Nanobody variants against a Vibrio cytochrome C biogenesis protein

The nanobody covers a patch of strands and neighbouring loops on cytochrome C biogenesis protein from Vibrio, a surface that mixes aromatic rings with polar and acidic side chains. All structures here are computer models, and every effect on binding is predicted from them rather than measured.

Target sequence: MESQEGYAIVLSTTNDEESRQAIIEALLNEKLAACIQVMPISSYYQWHGEVNCDEESLMIIKILHRHYIEVERVILAHHNYQVPQVVMLPIETGFHEYLQWIQKSSK

Starting nanobody sequence: EVQLVESGGGLVQPGRSLTLSCAASGFTVSKWSMGWYRQAPGKQRELVAAIRNEKTVYADSVKGRFTISRDNAKNSIYLQMNSLRPEDTALYYCAASQGYTDDYVYWGQGTQVTVSS

The predicted pose of the binder on its target:
């Protein structure tokens, strides 16, 4: 698979602090993520035909592209939602030393 | 372990009122999507009312007669049913889920409401 090299960001969201902490600790302790940034967000969506809004945390997870499948499995194992957002955005390029740091911080 | 326990069903005359309760354990109702569904014999289960955050929704057939509410201190939801009709006869279920979906994962055993002369 040619796309197994390189770097990526994985996005996932939750409204539960305990689940967020469990995901963060699992990914970092297993060296599947180099860094996880957290932002408070408001999420709007259709719910029973009406617009609903949740206050959530967005996790921005820095990984090696080749680890995505295992990262997804770990997130799902600790996530509190039935159908959580777990998506990957490939990093096209970046500051070389920062990308190397992701490599060195990952298994 | 998530558990939902419904109560308050019974036999009532048309035009009367009844309040259903759903006590939840294993999670906090204020952060979840909660709903009441009903199923009459030979019919598919249908949404009656749902509550999430500051929003409530109702089936057209019950608007103005039924009210869903949430009591965070008792970790419970309620369905106040006024002006009951024979067509409201059904097994009423409490349902719960997290996430953005309209689908519910956790279900109670149901409480029977029978509206009959």
């Amino acid at each position: 698979m040619e796309s197994q090299e390189g770097y990526a960001i994985v996005l996932s969201t939750t409204n539960d602090e305990e689940s967020r902490q469990a995901i963060i600790e699992a990914l970092l302790n297993e060296k599947l993520a180099a860094c996880i940034q957290v932002m408070p967000i408001s999420s709007y969506y259709q719910w029973h035909g009406e617009v609903n809004c949740d206050e959530e945390s967005l996790m921005i997870i820095k990984i090696l592209h080749r680890h995505y499948i295992e990262v997804e499995r770990v997130i799902l194992a600790h996530h509190n939602y039935q159908v959580p957002q777990v998506v990957m955005l490939p990093i096209e390029t970046g500051f070389h030393e920062y990308l190397q740091w992701i490599q060195k911080s990952s298994k | 372990e998530v558990q939902l326990v419904e109560s308050g069903g019974g036999l009532v005359q048309p035009g009367r009122s009844l309040t259903l309760s759903c006590a939840a354990s294993g999670f906090t109702v204020s952060k979840w999507s909660m709903g009441w569904y009903r199923q009459a014999p030979g019919k598919q289960r249908e949404l009656v009312a749902a509550i999430r955050n500051e929003k409530t929704v109702y089936a057209d057939s019950v608007k103005g007669r039924f009210t869903i509410s949430r009591d965070n201190a008792k970790n419970s939801i309620y369905l106040q049913m006024n002006s009951l009709r024979p067509e409201d006869t059904a097994l009423y279920y409490c349902a719960a889920s997290q996430g953005y979906t309209d689908d519910y994962v956790y279900w109670g055993q149901g409480t029977q409401v029978t509206v009959s002369s």

In the starting design, the binder's CDR2 loop lies against target Y45, W47, N52 and D54, while its CDR3 reaches target H48, E56 and the loop from N80 to Q82. Residues are numbered sequentially along each chain, not by an antibody scheme, and belong to the binder unless marked as the target's. Each variant is built on the best design so far and compared with it.

Q98→E with D102→L, both in CDR3, ranks about level with the starting design. E98 still touches target N80 but gives up target Y81 and a backbone hydrogen bond to target Q82. L102 rests on target H48 without the aspartate's hydrogen bond. A new contact between T101 and target V83 may offset these losses. Neither mutation is kept.

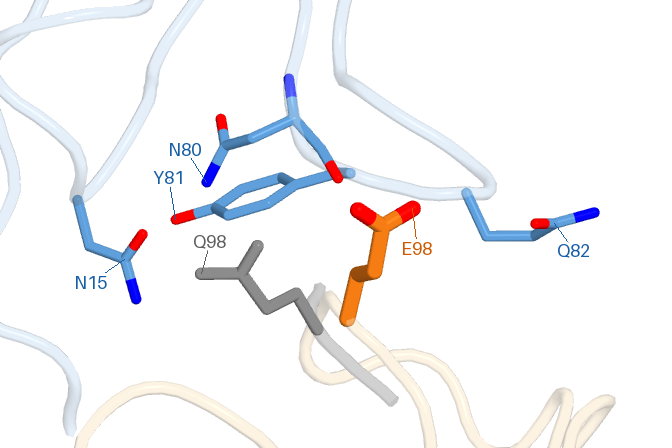
Q98→E, with the old side chain in gray, the new one in orange, and target N15, N80, Y81 and Q82 in blue. These views use one predicted model apiece and draw its polar contacts as dashes; the description keeps to bonds found in a majority of the models.

Pairing G99→Y with Y106→N in CDR3 leaves predicted binding essentially unchanged. The new tyrosine lies against target Y81 and V83, where glycine offers almost nothing, while position 106 loses its faint contact with target Q82. Nearby Y100 loses hydrogen bonds to target T13 and E56, perhaps cancelling the gain. The starting design stays.

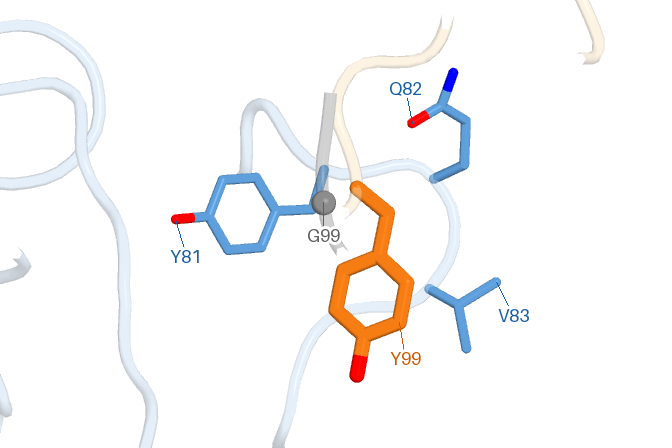
G99→Y beside target Y81, Q82 and V83.

I51→F in CDR2 together with Q98→H scores below the starting design. The original I51 only grazes target W47, whereas Q98 sits against target N80 and Y81. The variant cannot be placed reliably on the target, so there are no new contacts to explain the drop.

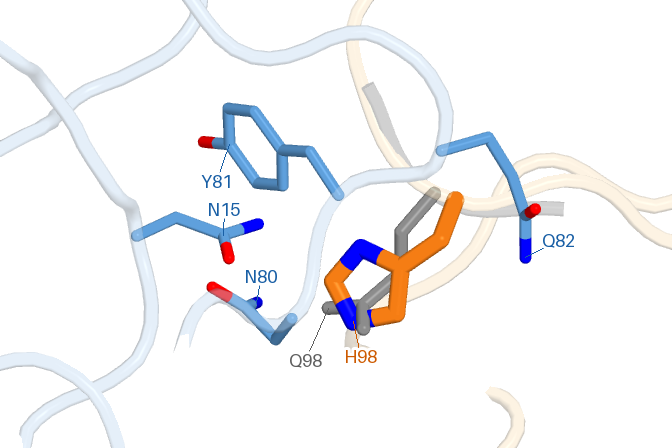
Q98→H with target N15, N80, Y81 and Q82.

Q98→N alone is predicted to boost binding. Asparagine keeps the contact with target Y81 and the backbone hydrogen bond to target Q82, and adds a hydrogen bond to the backbone of target N80. Y100 also gains one to target S43. The same amide on a side chain one carbon shorter appears to fit this loop more comfortably, and the variant becomes the best design so far.

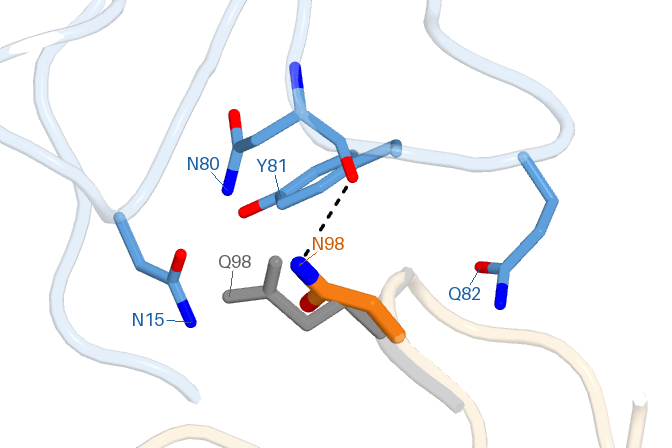
Q98→N next to target N80, Y81 and Q82.

With R52→D and K55→Y in CDR2, predicted binding is much weaker. Both original residues lie against target W47 and N52, and R52 also forms a hydrogen bond to target Y45 and a salt bridge to target D54. The variant yields no dependable model of the complex. An acid facing target D54 is a plausible cause, though the tyrosine may contribute.

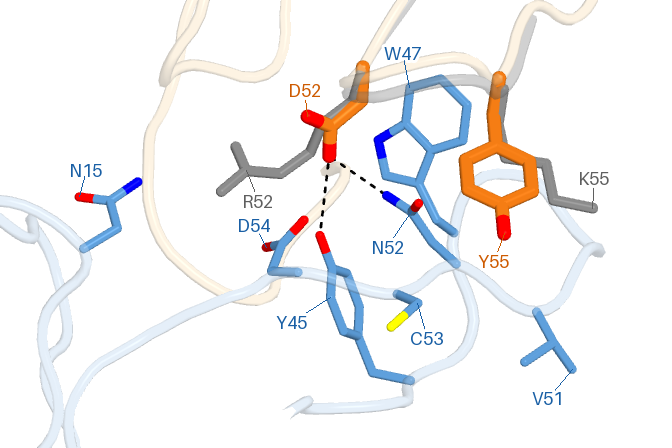
R52→D and K55→Y among target Y45, W47, N52 and D54.

The combination of E54→D in CDR2 and N98→R scores on a par with the best design so far. Neither acid at binder position 54 holds a lasting contact. R98 lies along target N80, Y81 and Q82 and keeps a backbone hydrogen bond to the last, but lacks the bond to the target N80 backbone. Gains and losses elsewhere seem to balance. A long side chain can apparently fit here, but the pair is not kept.

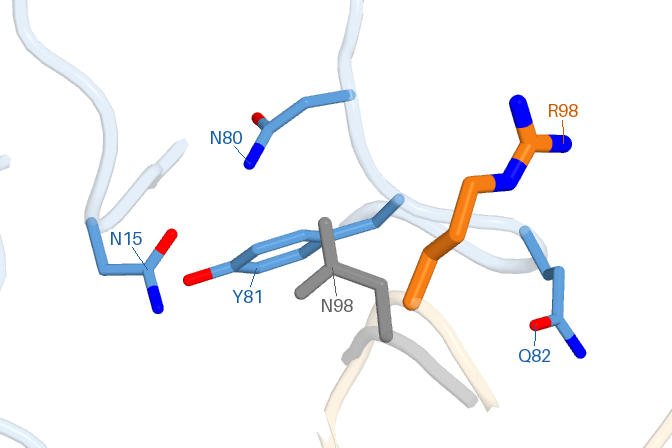
N98→R alongside target N80, Y81 and Q82.

R52→L by itself ranks far worse. How this variant sits on the target is uncertain, but the single mutation shows that the position matters. Leucine can supply neither the salt bridge to target D54 nor the hydrogen bond to target Y45, which suggests that hydrophobic bulk beside target W47 is not enough.

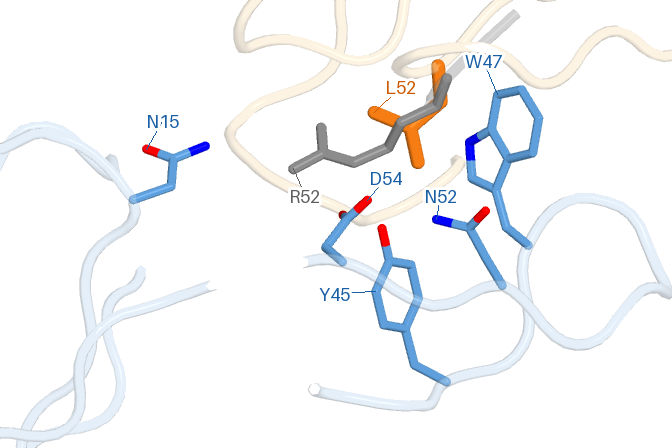
R52→L with target Y45, W47, N52 and D54.

Y100→K and D102→E, made together in CDR3, score above the best design so far. Y100 hydrogen-bonds to target T13, S43 and E56. Lysine trades these for salt bridges to target D54 and E56 and stays against target Y45, a sensible match for an acidic patch. E102, like the aspartate, touches target W47 and H48 and bonds to the latter's backbone. Elsewhere, K31 gains a salt bridge to target D16, and N98 pairs backbone to backbone with target Q82. This comparison cannot divide the credit, and both mutations are carried forward.

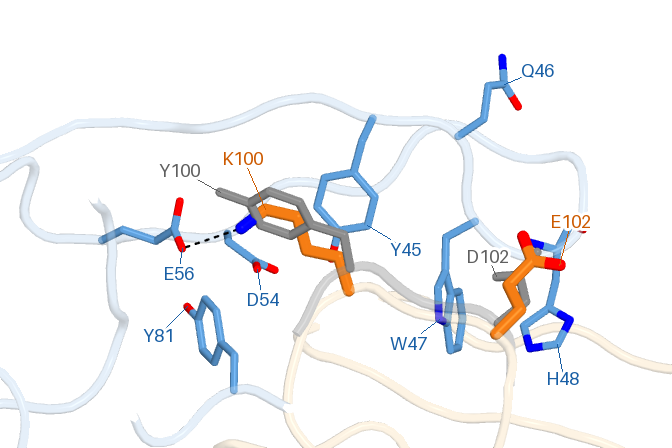
Y100→K and D102→E with target Y45, W47, H48, D54 and E56.

Predicted binding is stronger with S97→V in CDR3. Serine hardly reaches target Q82, whereas the branched valine rests against it, and T101 picks up a contact with target V83. Closer packing along this target loop is the likely benefit. V97 joins N98, K100 and E102 in the best design so far.

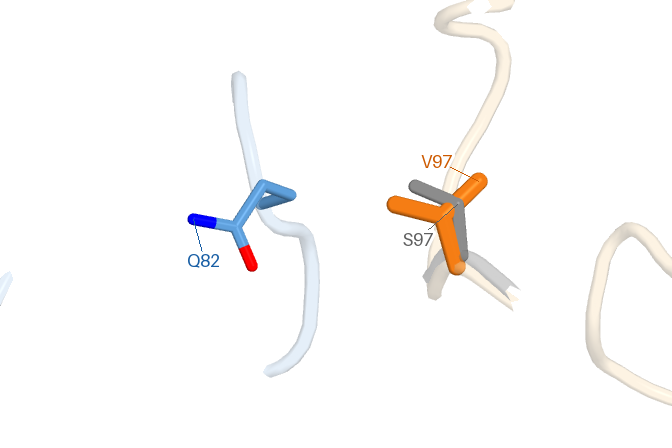
S97→V beside target Q82.

S33→L in CDR1 with N98→P is predicted to diminish binding sharply. Leucine makes fuller contact with target W47 than serine does, and proline still touches target N80 and Y81. Proline, however, has neither a side-chain amide nor a backbone NH, and the hydrogen bonds to target N80 and Q82 disappear, as does the salt bridge from K31 to target D16. New contacts, including a backbone bond from P98 to target N15, apparently do not compensate. Either mutation could be responsible.

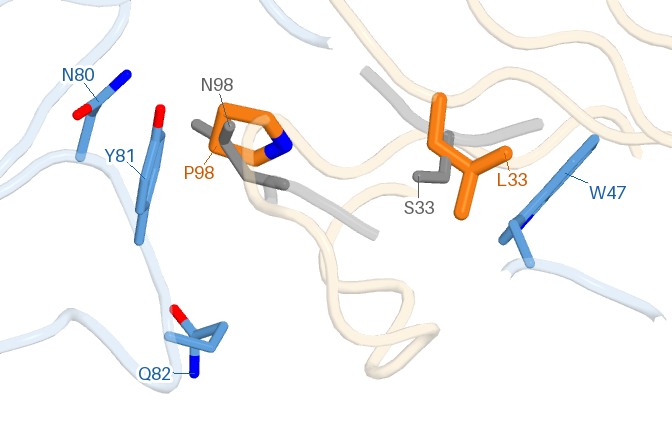
N98→P and S33→L with target W47, N80, Y81 and Q82.

Y104→F in CDR3 ranks worse. Tyrosine both leans on target H48 and hydrogen-bonds to it, while phenylalanine only brushes it. The hydroxyl therefore seems to help hold the ring in place. K55 also loses a salt bridge to target E50 that is present in the best design so far.

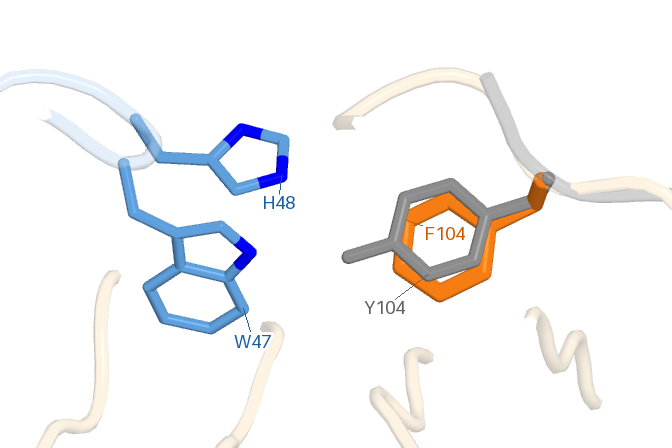
Y104→F near target W47 and H48.

N98→Q, a return to the starting residue, scores far below the best design so far. Glutamine here bonds to the target N80 backbone and touches target Y81, but the backbone pairing with target Q82 is gone. So are the contacts of T101 with target V83 and K55 with target E50. The result agrees with the earlier comparison of these amides and suggests that asparagine seats CDR3 better.

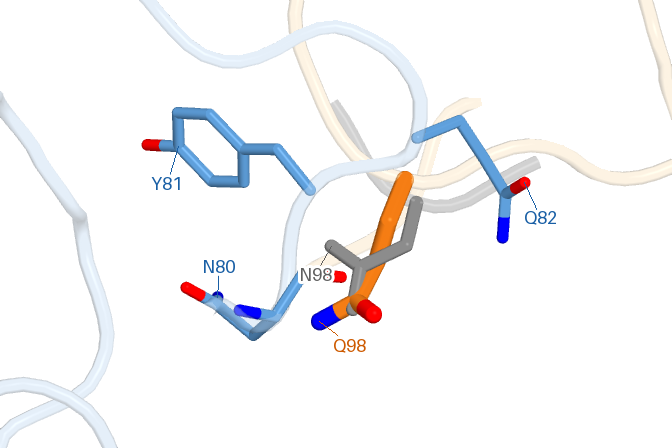
N98→Q against target N80, Y81 and Q82.

When I51→T accompanies N98→D, predicted binding is much weaker. Position 51 remains at the fringe of target W47. Aspartate resembles asparagine in shape, but its charged side chain cannot donate a hydrogen bond. It loses the bond to target N80, and a different hydrogen bond replaces the backbone pairing with target Q82. This points to position 98, although an effect of T51 on the nanobody's own structure cannot be excluded.

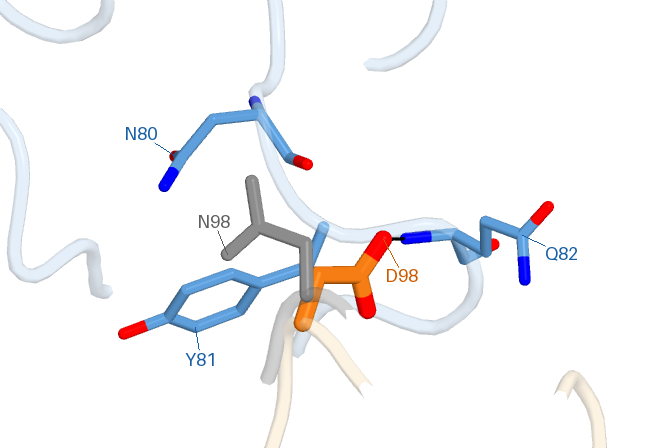
N98→D with target N80, Y81 and Q82.

A50→N plus K55→M, both in CDR2, ranks far worse. N50 keeps alanine's contact with target W47 and adds a hydrogen bond to target H48. Methionine spreads over target W47, E50, V51 and N52 but cannot form lysine's salt bridge. Meanwhile, framework L47 leaves target H48 and V57 leaves target E50. The lost charge, crowding at position 50, or both may outweigh the added contacts.

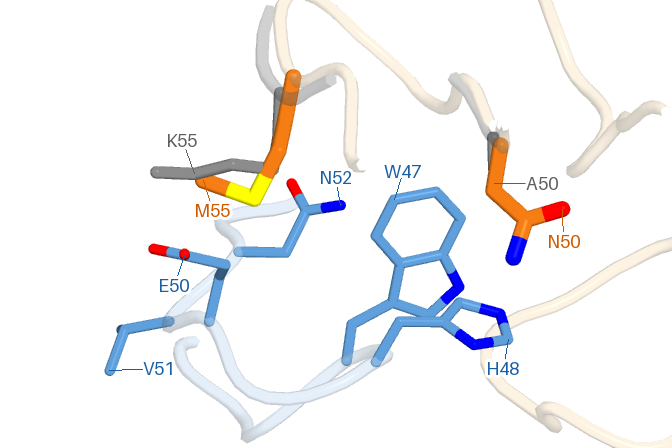
K55→M and A50→N among target W47, H48, E50, V51 and N52.

Combining N98→Q with E102→D is predicted to diminish binding greatly. Q98 retains only a contact with target N80, and D102 only one with target H48, so both positions lose their hydrogen bonds to the target backbone. The salt bridge from K100 to target D54 goes too. Since N98→Q alone causes a large drop, the share due to D102 is unclear.

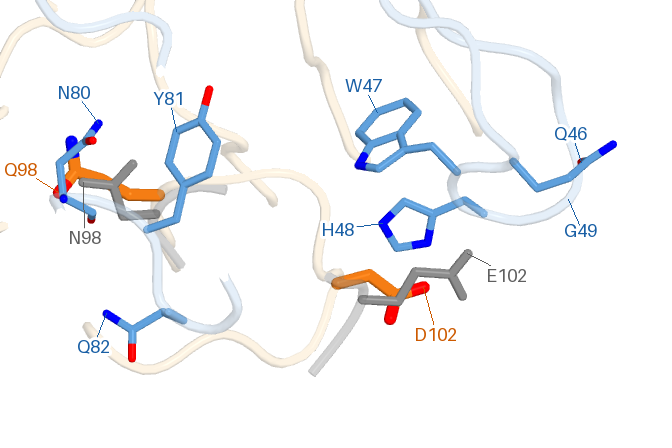
N98→Q and E102→D with target W47, H48, N80, Y81 and Q82.

R52→F scores far below the best design so far. The ring preserves contact with target W47, but the hydrogen bond to target Y45 and the salt bridge to target D54 vanish. Neighbouring N53 also loses its bonds to target N52 and C53. As with leucine, the likely lesson is that this site needs arginine's charged, hydrogen-bonding tip.

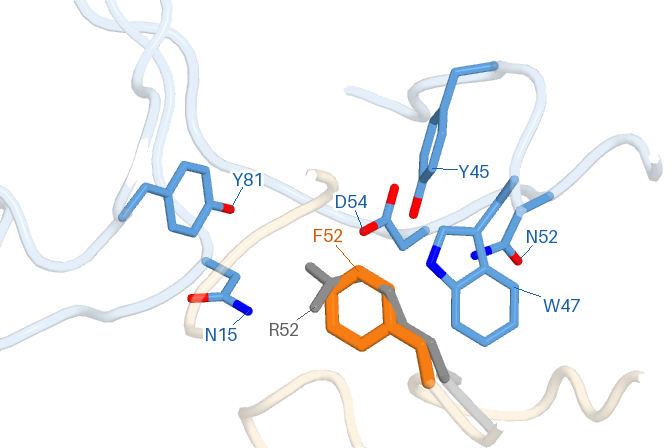
R52→F amid target Y45, W47, N52 and D54.

For N98→Q with V105→N in CDR3, predicted binding is weaker. N105 replaces valine's packing against target Q82 with a hydrogen bond. Q98 loses touch with target Y81, and N53 loses its bond to target N52. The backbone pairing with target Q82 survives this time, which may be why the drop is milder than for N98→Q alone.

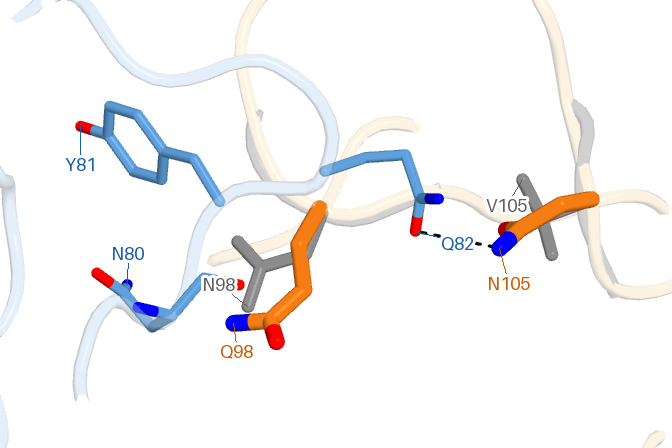
N98→Q and V105→N beside target N80, Y81 and Q82.

On its own, E102→D ranks worse. The shorter acid still bonds to the backbone of target H48 but no longer touches target W47. Among other changes, K100 loses its salt bridge to target D54 and T101 its contact with target V83. With K100 present, glutamate's extra reach thus appears to help the surrounding stretch of CDR3 settle on the target.

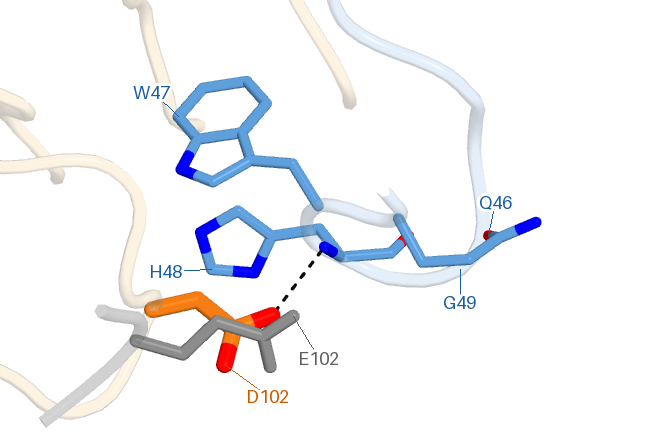
E102→D near target Q46, W47, H48 and G49.

N53→R in CDR2 is predicted to diminish binding. Asparagine hydrogen-bonds to target N52, D54 and the backbone of target C53. Arginine keeps only the backbone bond and lies against target D54 and E55 without forming a salt bridge. Well-placed hydrogen bonds seem to be worth more here than a positive charge that is merely near acids.

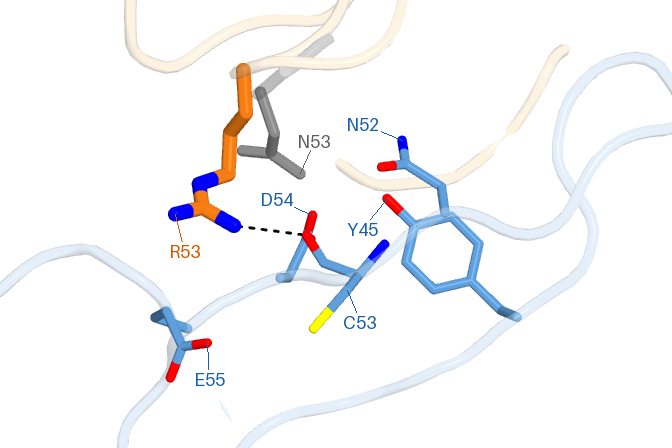
N53→R with target N52, C53, D54 and E55.

The best design overall carries S97→V, Q98→N, Y100→K and D102→E, all in CDR3. It ranks far better than the starting design, and its interface is modelled with confidence.

Final nanobody sequence: EVQLVESGGGLVQPGRSLTLSCAASGFTVSKWSMGWYRQAPGKQRELVAAIRNEKTVYADSVKGRFTISRDNAKNSIYLQMNSLRPEDTALYYCAAVNGKTEDYVYWGQGTQVTVSS

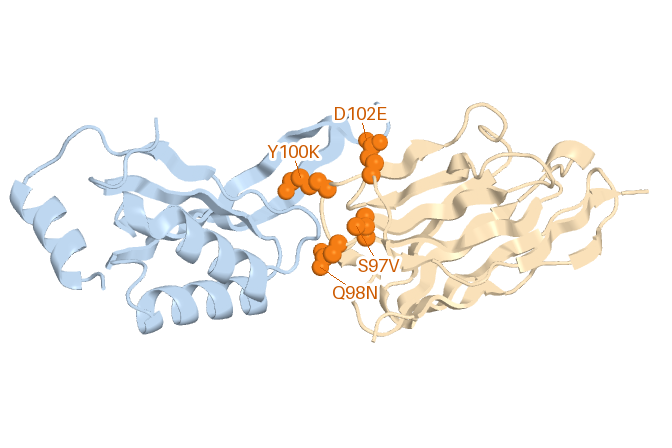
The whole final complex, with the target in pale blue, the binder in pale orange and the side chains that differ from the start as orange spheres.

The predictions favor a binder that meets the target's acidic strands with well-placed positive charges. Arginine at 52 is central, joining target Y45, W47 and D54. Lysine at 100 faces target D54 and E56, and lysine at 55 faces target E50, although the evidence for both comes from paired mutations. Position 53 does better with a hydrogen-bonding asparagine than with another arginine.

Around target W47 and H48, the models prefer glutamate to aspartate at 102 and tyrosine to phenylalanine at 104, with L47, A50 and V57 supplying nonpolar contact. Along the target loop from N80 to V83, they favor valine at 97 and asparagine at 98, which engages the target's backbone. The substitutions to avoid are a hydrophobic residue at 52 and glutamine at 98. Paired variants also argue against an acid at 52, proline or aspartate at 98, and enlarging position 50 while removing the charge at 55. Added packing generally brings no predicted gain when it displaces existing hydrogen bonds or salt bridges.